# A nanobody on the helices and N-terminal loop of a carrier domain

The target is a carrier domain-containing protein from Amycolatopsis, and the sequence used may be only one domain of it. The site combined a helical surface, bearing both hydrophobic and acidic side chains, with the neighboring N-terminal loop. All structures and binding effects described here were inferred by computation, and none was observed in an experiment.

Target sequence: MFRRRTKSVDGPVTEEYLRDWLTDQLAARLDLPVPEIDPDKDFESYGMDSRAGMQISGKLEKLLERRLSPAILYEHHSINELVDHLMNGGDDNG

Starting nanobody: DVQLVESGGGLVQPGGSLRLSCAASGDISSVLAMGWYRQAPGKQRELVATIRISGVANYADSVKGRFTISRDNAKNTVYLQMNSLRPEDTAVYYCNAAVIMAGLYLKNYWGQGTLVTVSS

The predicted pose of the binder on its target:
Amino acid sequence: MFRRRTKSVDGPVTEEYLRDWLTDQLAARLDLPVPEIDPDKDFESYGMDSRAGMQISGKLEKLLERRLSPAILYEHHSINELVDHLMNGGDDNG
Amino acid sequence: DVQLVESGGGLVQPGGSLRLSCAASGDISSVLAMGWYRQAPGKQRELVATIRISGVANYADSVKGRFTISRDNAKNTVYLQMNSLRPEDTAVYYCNAAVIMAGLYLKNYWGQGTLVTVSS
Repeated sequence: MFRRRTKSVDGPVTEEYLRDWLTDQLAARLDLPVPEIDPDKDFESYGMDSRAGMQISGKLEKLLERRLSPAILYEHHSINELVDHLMNGGDDNG
Repeated sequence: DVQLVESGGGLVQPGGSLRLSCAASGDISSVLAMGWYRQAPGKQRELVATIRISGVANYADSVKGRFTISRDNAKNTVYLQMNSLRPEDTAVYYCNAAVIMAGLYLKNYWGQGTLVTVSS
């Protein structure tokens, strides 16, 4: 028997949800409307200061339950680059 | 954990309005979205509306144009303004919070529900 699932079902977070979460975090820290957040735009281009970067990276470390490189927002410059790295390991040739 | 306290349900005539409120407390720092679901007798729980912490809202087709979800970020409270109510809207309405937990796991929290009855 097939049951139609709602989007709010417990389970692994998708890339789409992580992009939404990062978008909302960036909008909140920068006090910008969500449409002004472009997931391909560099974090530096928003004028993001180190305080906002530390707040976002700190929350990411809690979500991932692991330490992140202190350079992670410098190495992965946009929301899409960061999500791709965190979910797909594209930059992690270890 | 997250606690959700709903209020605002009641009995209303067709064409009437109600406003539901849901206050969130506890460990709310990683909330992705809050919203409202409803369950009518003999039916499965269905999505009514969601709102992300940024204010981006989404609605079920059956309520578009009649219901409005909004968020007061300072109070961590979401509201559902229900206008032009119909007998088909009769259900228990549940507040929901979707939280991204450690390990990138989505966890849903639910309130106890508030009954909305639309009847002449």

Residues are numbered sequentially along each chain, without an antibody numbering scheme. The nanobody's CDR1 lay against target Y17, D20 and W21, and its CDR2 faced the acidic pair D20 and D24. CDR3 crossed a hydrophobic patch formed by target V13, L63 and L64, then followed the loop from S8 to G11. Every mutation was made in the nanobody, and each mutant was compared with the current lead, initially the starting design.

## The hydrophobic patch and the acidic pair

The first mutant combined S30L, A98L, L104H and N108H. S30 and A98 had only grazed target L63 and S8, respectively. L104 had packed against target V13, L63 and L64, with backbone hydrogen bonds to V13 and L63, while N108 had hydrogen-bonded to S8 and D10. Predicted affinity fell steeply, and no reliable binding pose emerged. A polar histidine on the hydrophobic patch was a plausible cause, although the four mutations could not be separated.

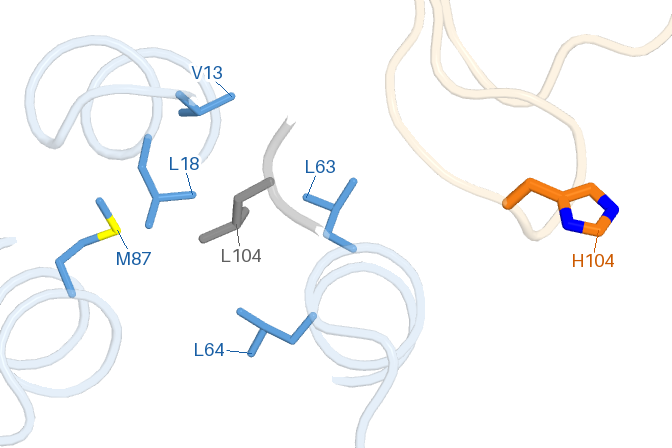
L104H, overlaid on the earlier pose near target V13, L63 and L64, with the old side chain gray, the new one orange and target residues blue. Only one of the repeated predictions is pictured each time, with dashes for its possible hydrogen bonds; a bond that most other predictions lack is treated as absent in the text.

R52Q and I100L came next. R52 had formed salt bridges with target D20 and D24, and I100 had rested on V13, W21 and L63. By the model, this mutant was far less likely to bind, and its position on the target was uncertain. Glutamine cannot supply arginine's charge, and leucine branches differently from isoleucine, so either change might have contributed.

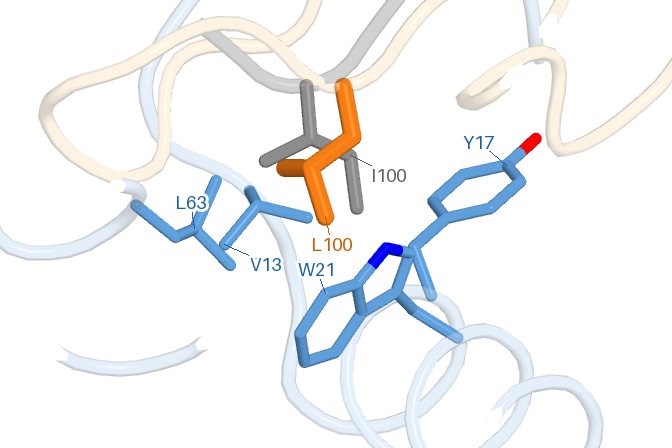
I100L beside target V13, Y17, W21 and L63.

## The aromatic face and the N-terminal loop

L32F altered the CDR1 leucine that had lain against target Y17, D20 and W21. The mutant was superior by the score and became the current lead. F32 kept the same partners, though nanobody I53 lost its contact with D24. The broad, flat ring probably fitted the target's two aromatic side chains better than leucine had.

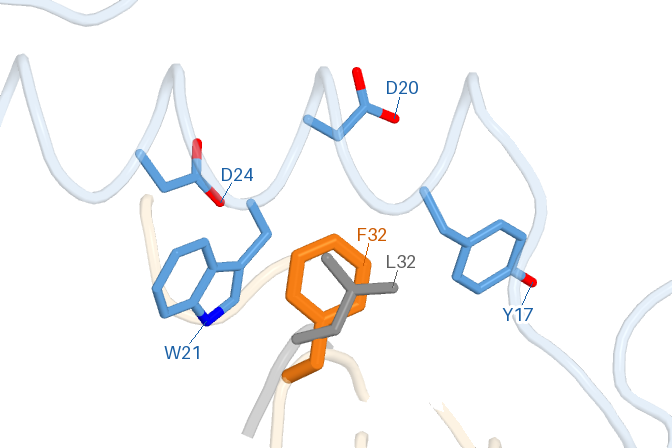
L32F among target Y17, D20, W21 and D24.

Y105W enlarged a CDR3 ring that had leaned on target D10 and G11. Predicted affinity was essentially unchanged, and the current lead kept its tyrosine. Tryptophan additionally reached target P12, but extra coverage of this loop apparently offered little.

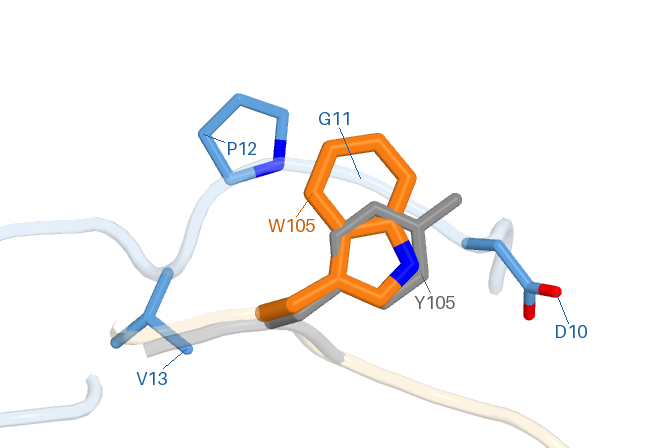
Y105W alongside target D10, G11 and P12.

## CDR2 and the tip of CDR3

R52H and S54K together changed the arginine paired with target D20 and D24 and the serine hydrogen-bonded to D24. The combination was computed to be highly unfavorable, leaving no dependable pose. Histidine is shorter than arginine and mostly neutral, and a lysine two positions away evidently did not make up for the change.

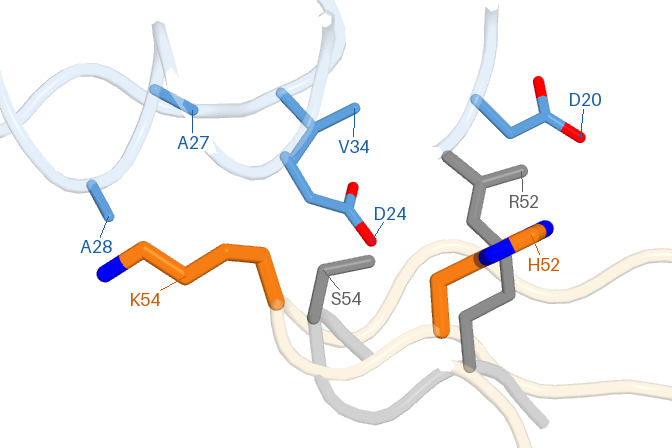
R52H and S54K facing target D20 and D24.

At the tip of CDR3, M101P and A102P replaced a methionine that had brushed target L63 and an alanine that had packed against E65. The mutant was inferior by the score. Both prolines preserved those contacts, but nanobody I100 lost target W21, while Y105 gained P12. Consecutive prolines restrict a backbone severely and may have shifted the loop.

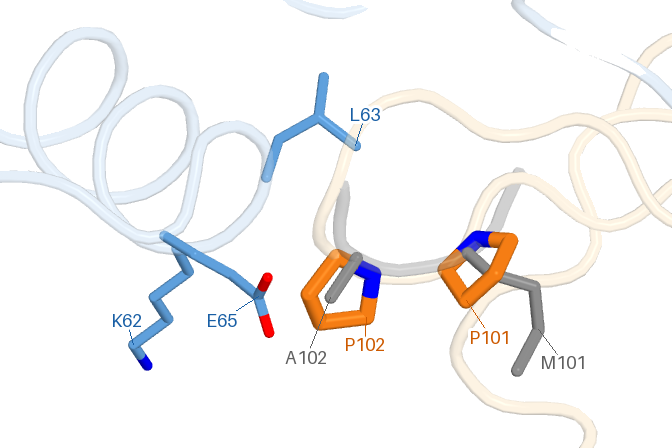
M101P and A102P near target K62, L63 and E65.

## Contacts along the loop and across the helices

The next mutant carried F32K, A102V, Y105D and N108S. F32 had covered target Y17, D20 and W21, A102 had met E65, Y105 had lain on D10 and G11, and N108 had bonded to S8 and D10. Predicted affinity dropped sharply, and the model could not place the nanobody with confidence. Losing the ring at 32 and setting an aspartate beside target D10 were both possible liabilities.

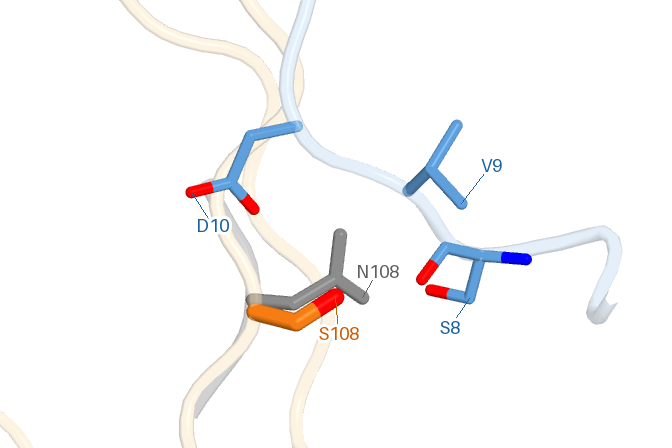
N108S, overlaid on the earlier pose beside target S8, V9 and D10.

R52L, N96K, Y105F and K107A were then combined. R52 had paired with target D20 and D24, N96 had scarcely reached S8, Y105 had contacted D10 and G11, and K107 had formed a salt bridge with D10. The result was far inferior by the score, with no convincing pose. Removing the partners of three target aspartates probably mattered more than losing a tyrosine hydroxyl.

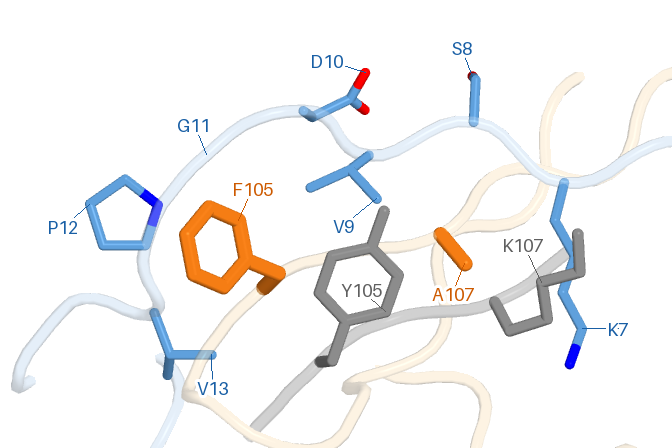
Y105F and K107A along target D10, G11 and P12.

G103H and L104I changed adjacent residues whose backbones had both hydrogen-bonded to target L63. L104 had also bonded to V13 and packed on V13, L63 and L64. The model rated this mutant less likely to bind. H103 kept its backbone bond and added packing and a hydrogen bond with target E65. I104 retained V13 and L64 and reached M87, but lost both interactions with L63. Branching close to the backbone may have suited the patch poorly, though the loss of glycine's flexibility could also have contributed.

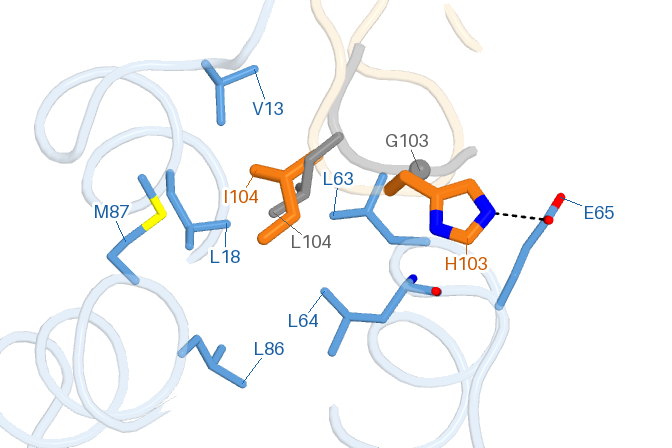
G103H and L104I near target V13, L63, L64, E65 and M87.

Another mutant joined R52Q, I100T, L104F and N108K. The original residues had engaged, in turn, the target's acidic pair, its V13/W21/L63 surface, the V13/L63/L64 patch, and S8 and D10. These mutations were computed to be strongly unfavorable, and no trustworthy pose was found. With charge, hydrophobicity, shape and hydrogen bonding all altered, no single cause could be assigned.

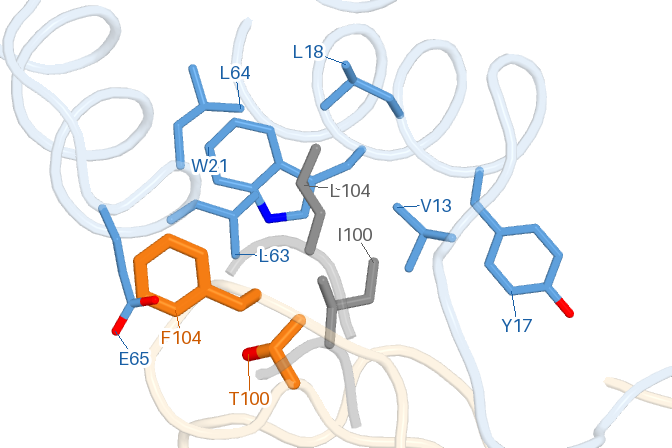
I100T and L104F, overlaid on the earlier pose near target V13, W21, L63 and L64.

## The contacts at target D24 and E65

S54G and A102P replaced the serine that had packed on and hydrogen-bonded to target D24 and the alanine beside E65. Predicted affinity rose, and this mutant became the current lead. G54 bonded to D24 through its backbone, nanobody I53 regained contact with D24, and P102 still lay against E65. Glycine may have let CDR2 settle closer, and a lone proline may have steadied CDR3. Neither was tested alone, but the earlier double-proline result now appeared to reflect P101 or the pairing.

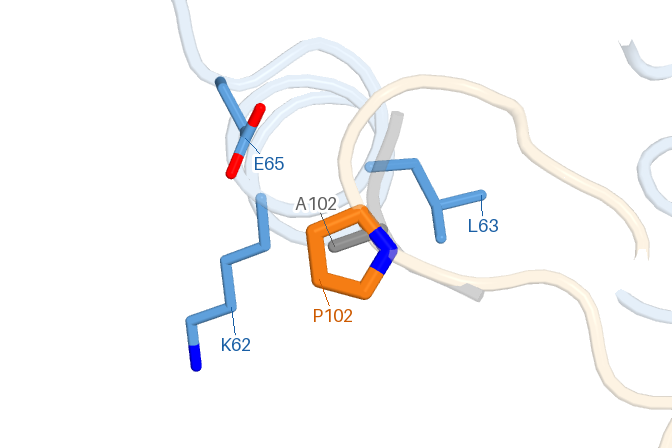
A102P beside target K62, L63 and E65.

## Side-chain size and polarity across the site

L104V and N108D changed the leucine on target V13, L63 and L64 and the asparagine that, in the current lead, bonded to S8, V9 and D10. Binding became much less likely, by the model, and the pose was unresolved. Valine probably underfilled the patch, while aspartate would have brought a negative charge close to target D10.

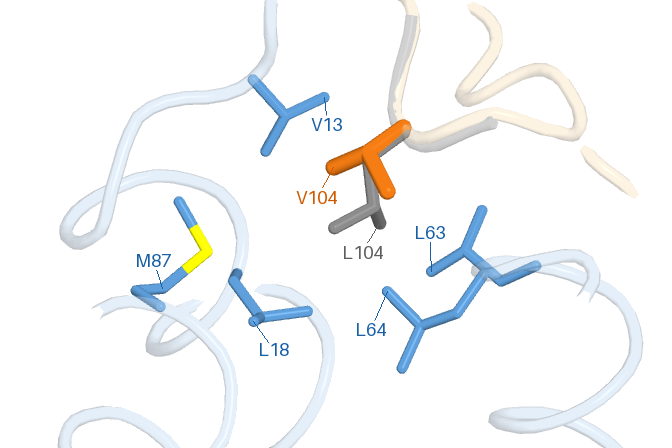
L104V near target V13, L63 and L64.

F32W and N108T altered the ring on target Y17, D20 and W21 and the same loop-binding asparagine. This pair proved greatly inferior by the score, although a pose was retained. W32 kept its partners and added a hydrogen bond to target D24, while nanobody G54 lost its own. T108 still bonded to S8 and D10 but no longer to V9, and framework R45 met target T6. The larger ring may have displaced CDR2, but these modest contact changes did not readily explain so large a decline.

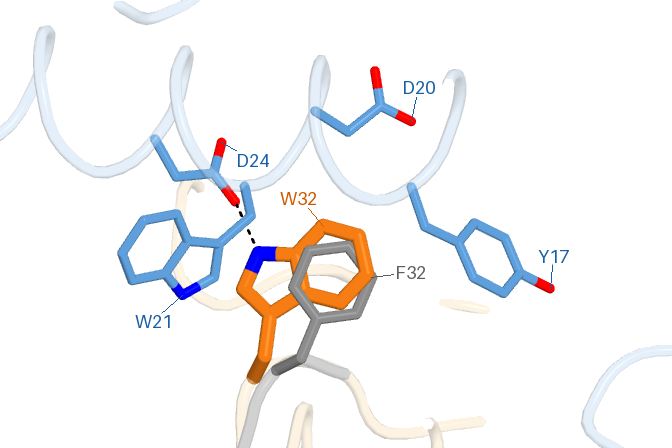
F32W among target Y17, D20, W21 and D24.

L104N, made alone, put an amide in place of the leucine covering target V13, L63 and L64. Predicted affinity plunged, and no credible pose remained. Asparagine is close to leucine in size and shape, so the patch most likely required a nonpolar partner. The earlier isoleucine, valine and phenylalanine mutants hinted that shape mattered too, although each had carried other mutations.

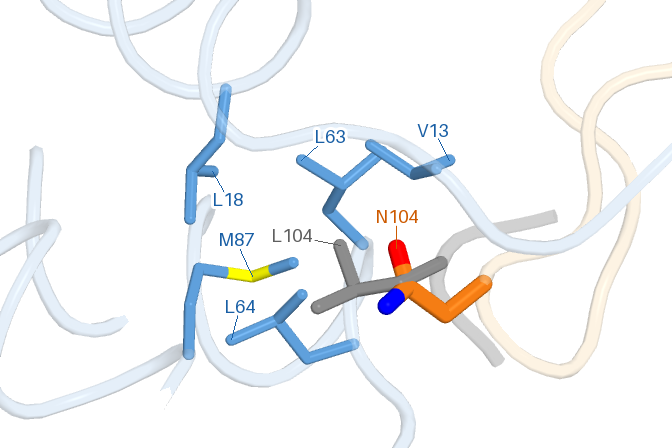
L104N facing target V13, L63 and L64.

V56I, I100Y, Y105K and N108Y followed. V56 had touched target V34, I100 had sat on the hydrophobic surface around V13 and L63, Y105 had lain along D10 and G11, and N108 had bonded to the loop. The set was computed to be very unfavorable and gave no settled pose. Tyrosines at 100 and 108 may have crowded the interface, though their effects were not isolated.

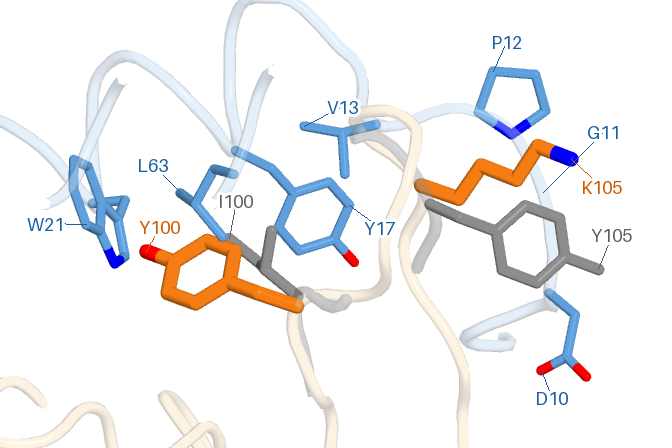
I100Y and Y105K, overlaid on the earlier pose near target D10, G11, V13, W21 and L63.

## The salt bridges and the first half of CDR3

R52H was next made by itself, changing only the arginine that had bridged target D20 and D24. The mutant was far less likely to bind, by the model, and could not be positioned reliably. This single change suggested that the acidic pair needed a long, positively charged side chain, in keeping with the earlier glutamine and leucine mutants.

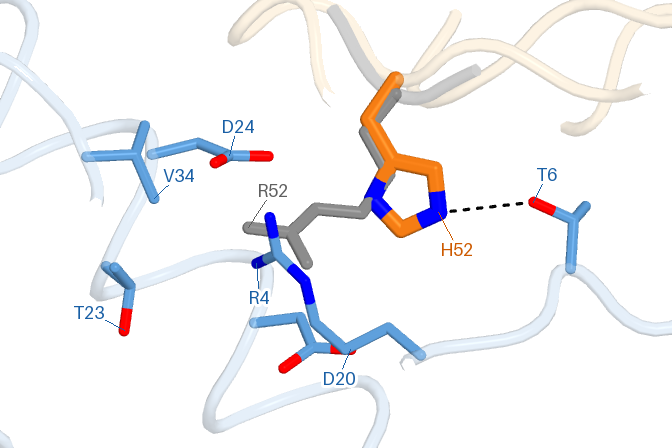
R52H opposite target D20 and D24.

N58E, A98L, V99L and M101E changed peripheral positions. N58, A98 and V99 had made no persistent target contact in the current lead, and M101 had only skimmed target L63. The combination was computed to be favorable and became the current lead. L98 now packed against target Y17, nanobody I100 also reached Y17, and L106 gained V13. E58 and L99 made no lasting contact, and E101 still only grazed L63. Fuller packing around Y17 was a likely explanation, although no mutation could be credited individually.

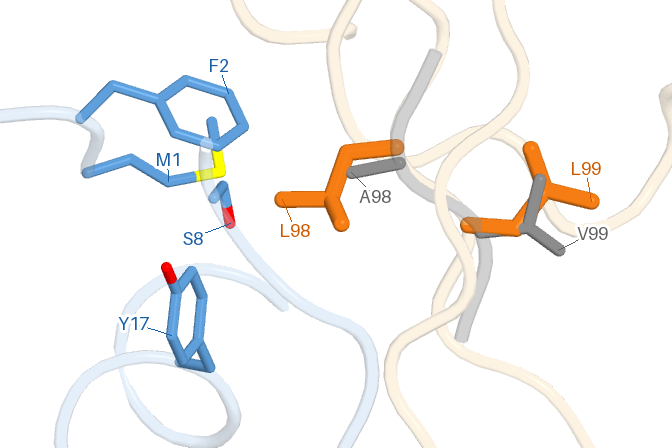
A98L and V99L near target S8 and Y17.

## The assembled interface

That last mutant was the best overall, carrying L32F, S54G, N58E, A98L, V99L, M101E and A102P. It was far superior to the starting design by the score, and its interface was predicted with moderate confidence.

Final nanobody: DVQLVESGGGLVQPGGSLRLSCAASGDISSVFAMGWYRQAPGKQRELVATIRIGGVAEYADSVKGRFTISRDNAKNTVYLQMNSLRPEDTAVYYCNALLIEPGLYLKNYWGQGTLVTVSS

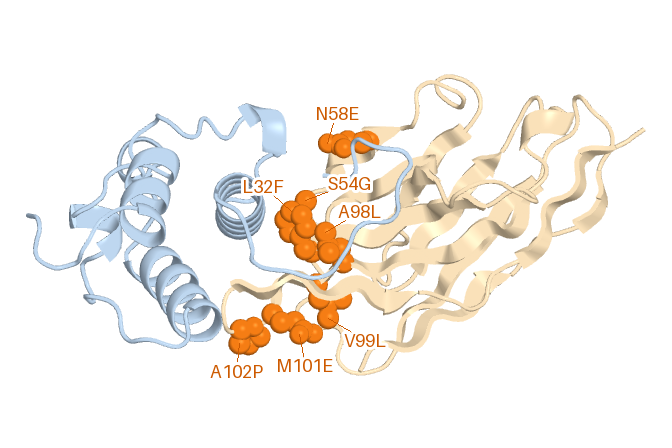
The final complex, with the target pale blue, the nanobody pale orange and side chains that differ from the start shown as orange spheres.

The predictions favored a binder that met the target's hydrophobic surface with well-fitted nonpolar groups and its aspartates with positive charge. The clearest evidence, from single mutations, supported arginine at nanobody position 52 for target D20 and D24, leucine at 104 for V13, L63 and L64, and phenylalanine at 32 for Y17 and W21. Position 105 accepted either tyrosine or tryptophan.

Less directly, the predictions favored L98 and I100 around target Y17, G54 beside D24 and P102 beside E65. K107 and N108 held target D10 with a salt bridge and hydrogen bonds, while backbone bonds from G103, L104 and L106 tied CDR3 to target L63, V13 and G11. By the model, the main things to avoid were losing the arginine at 52 and placing a polar group at 104. Mutants that replaced N108, put consecutive prolines in CDR3 or set an acidic residue near target D10 were also disfavored, though those changes were only tested in combination.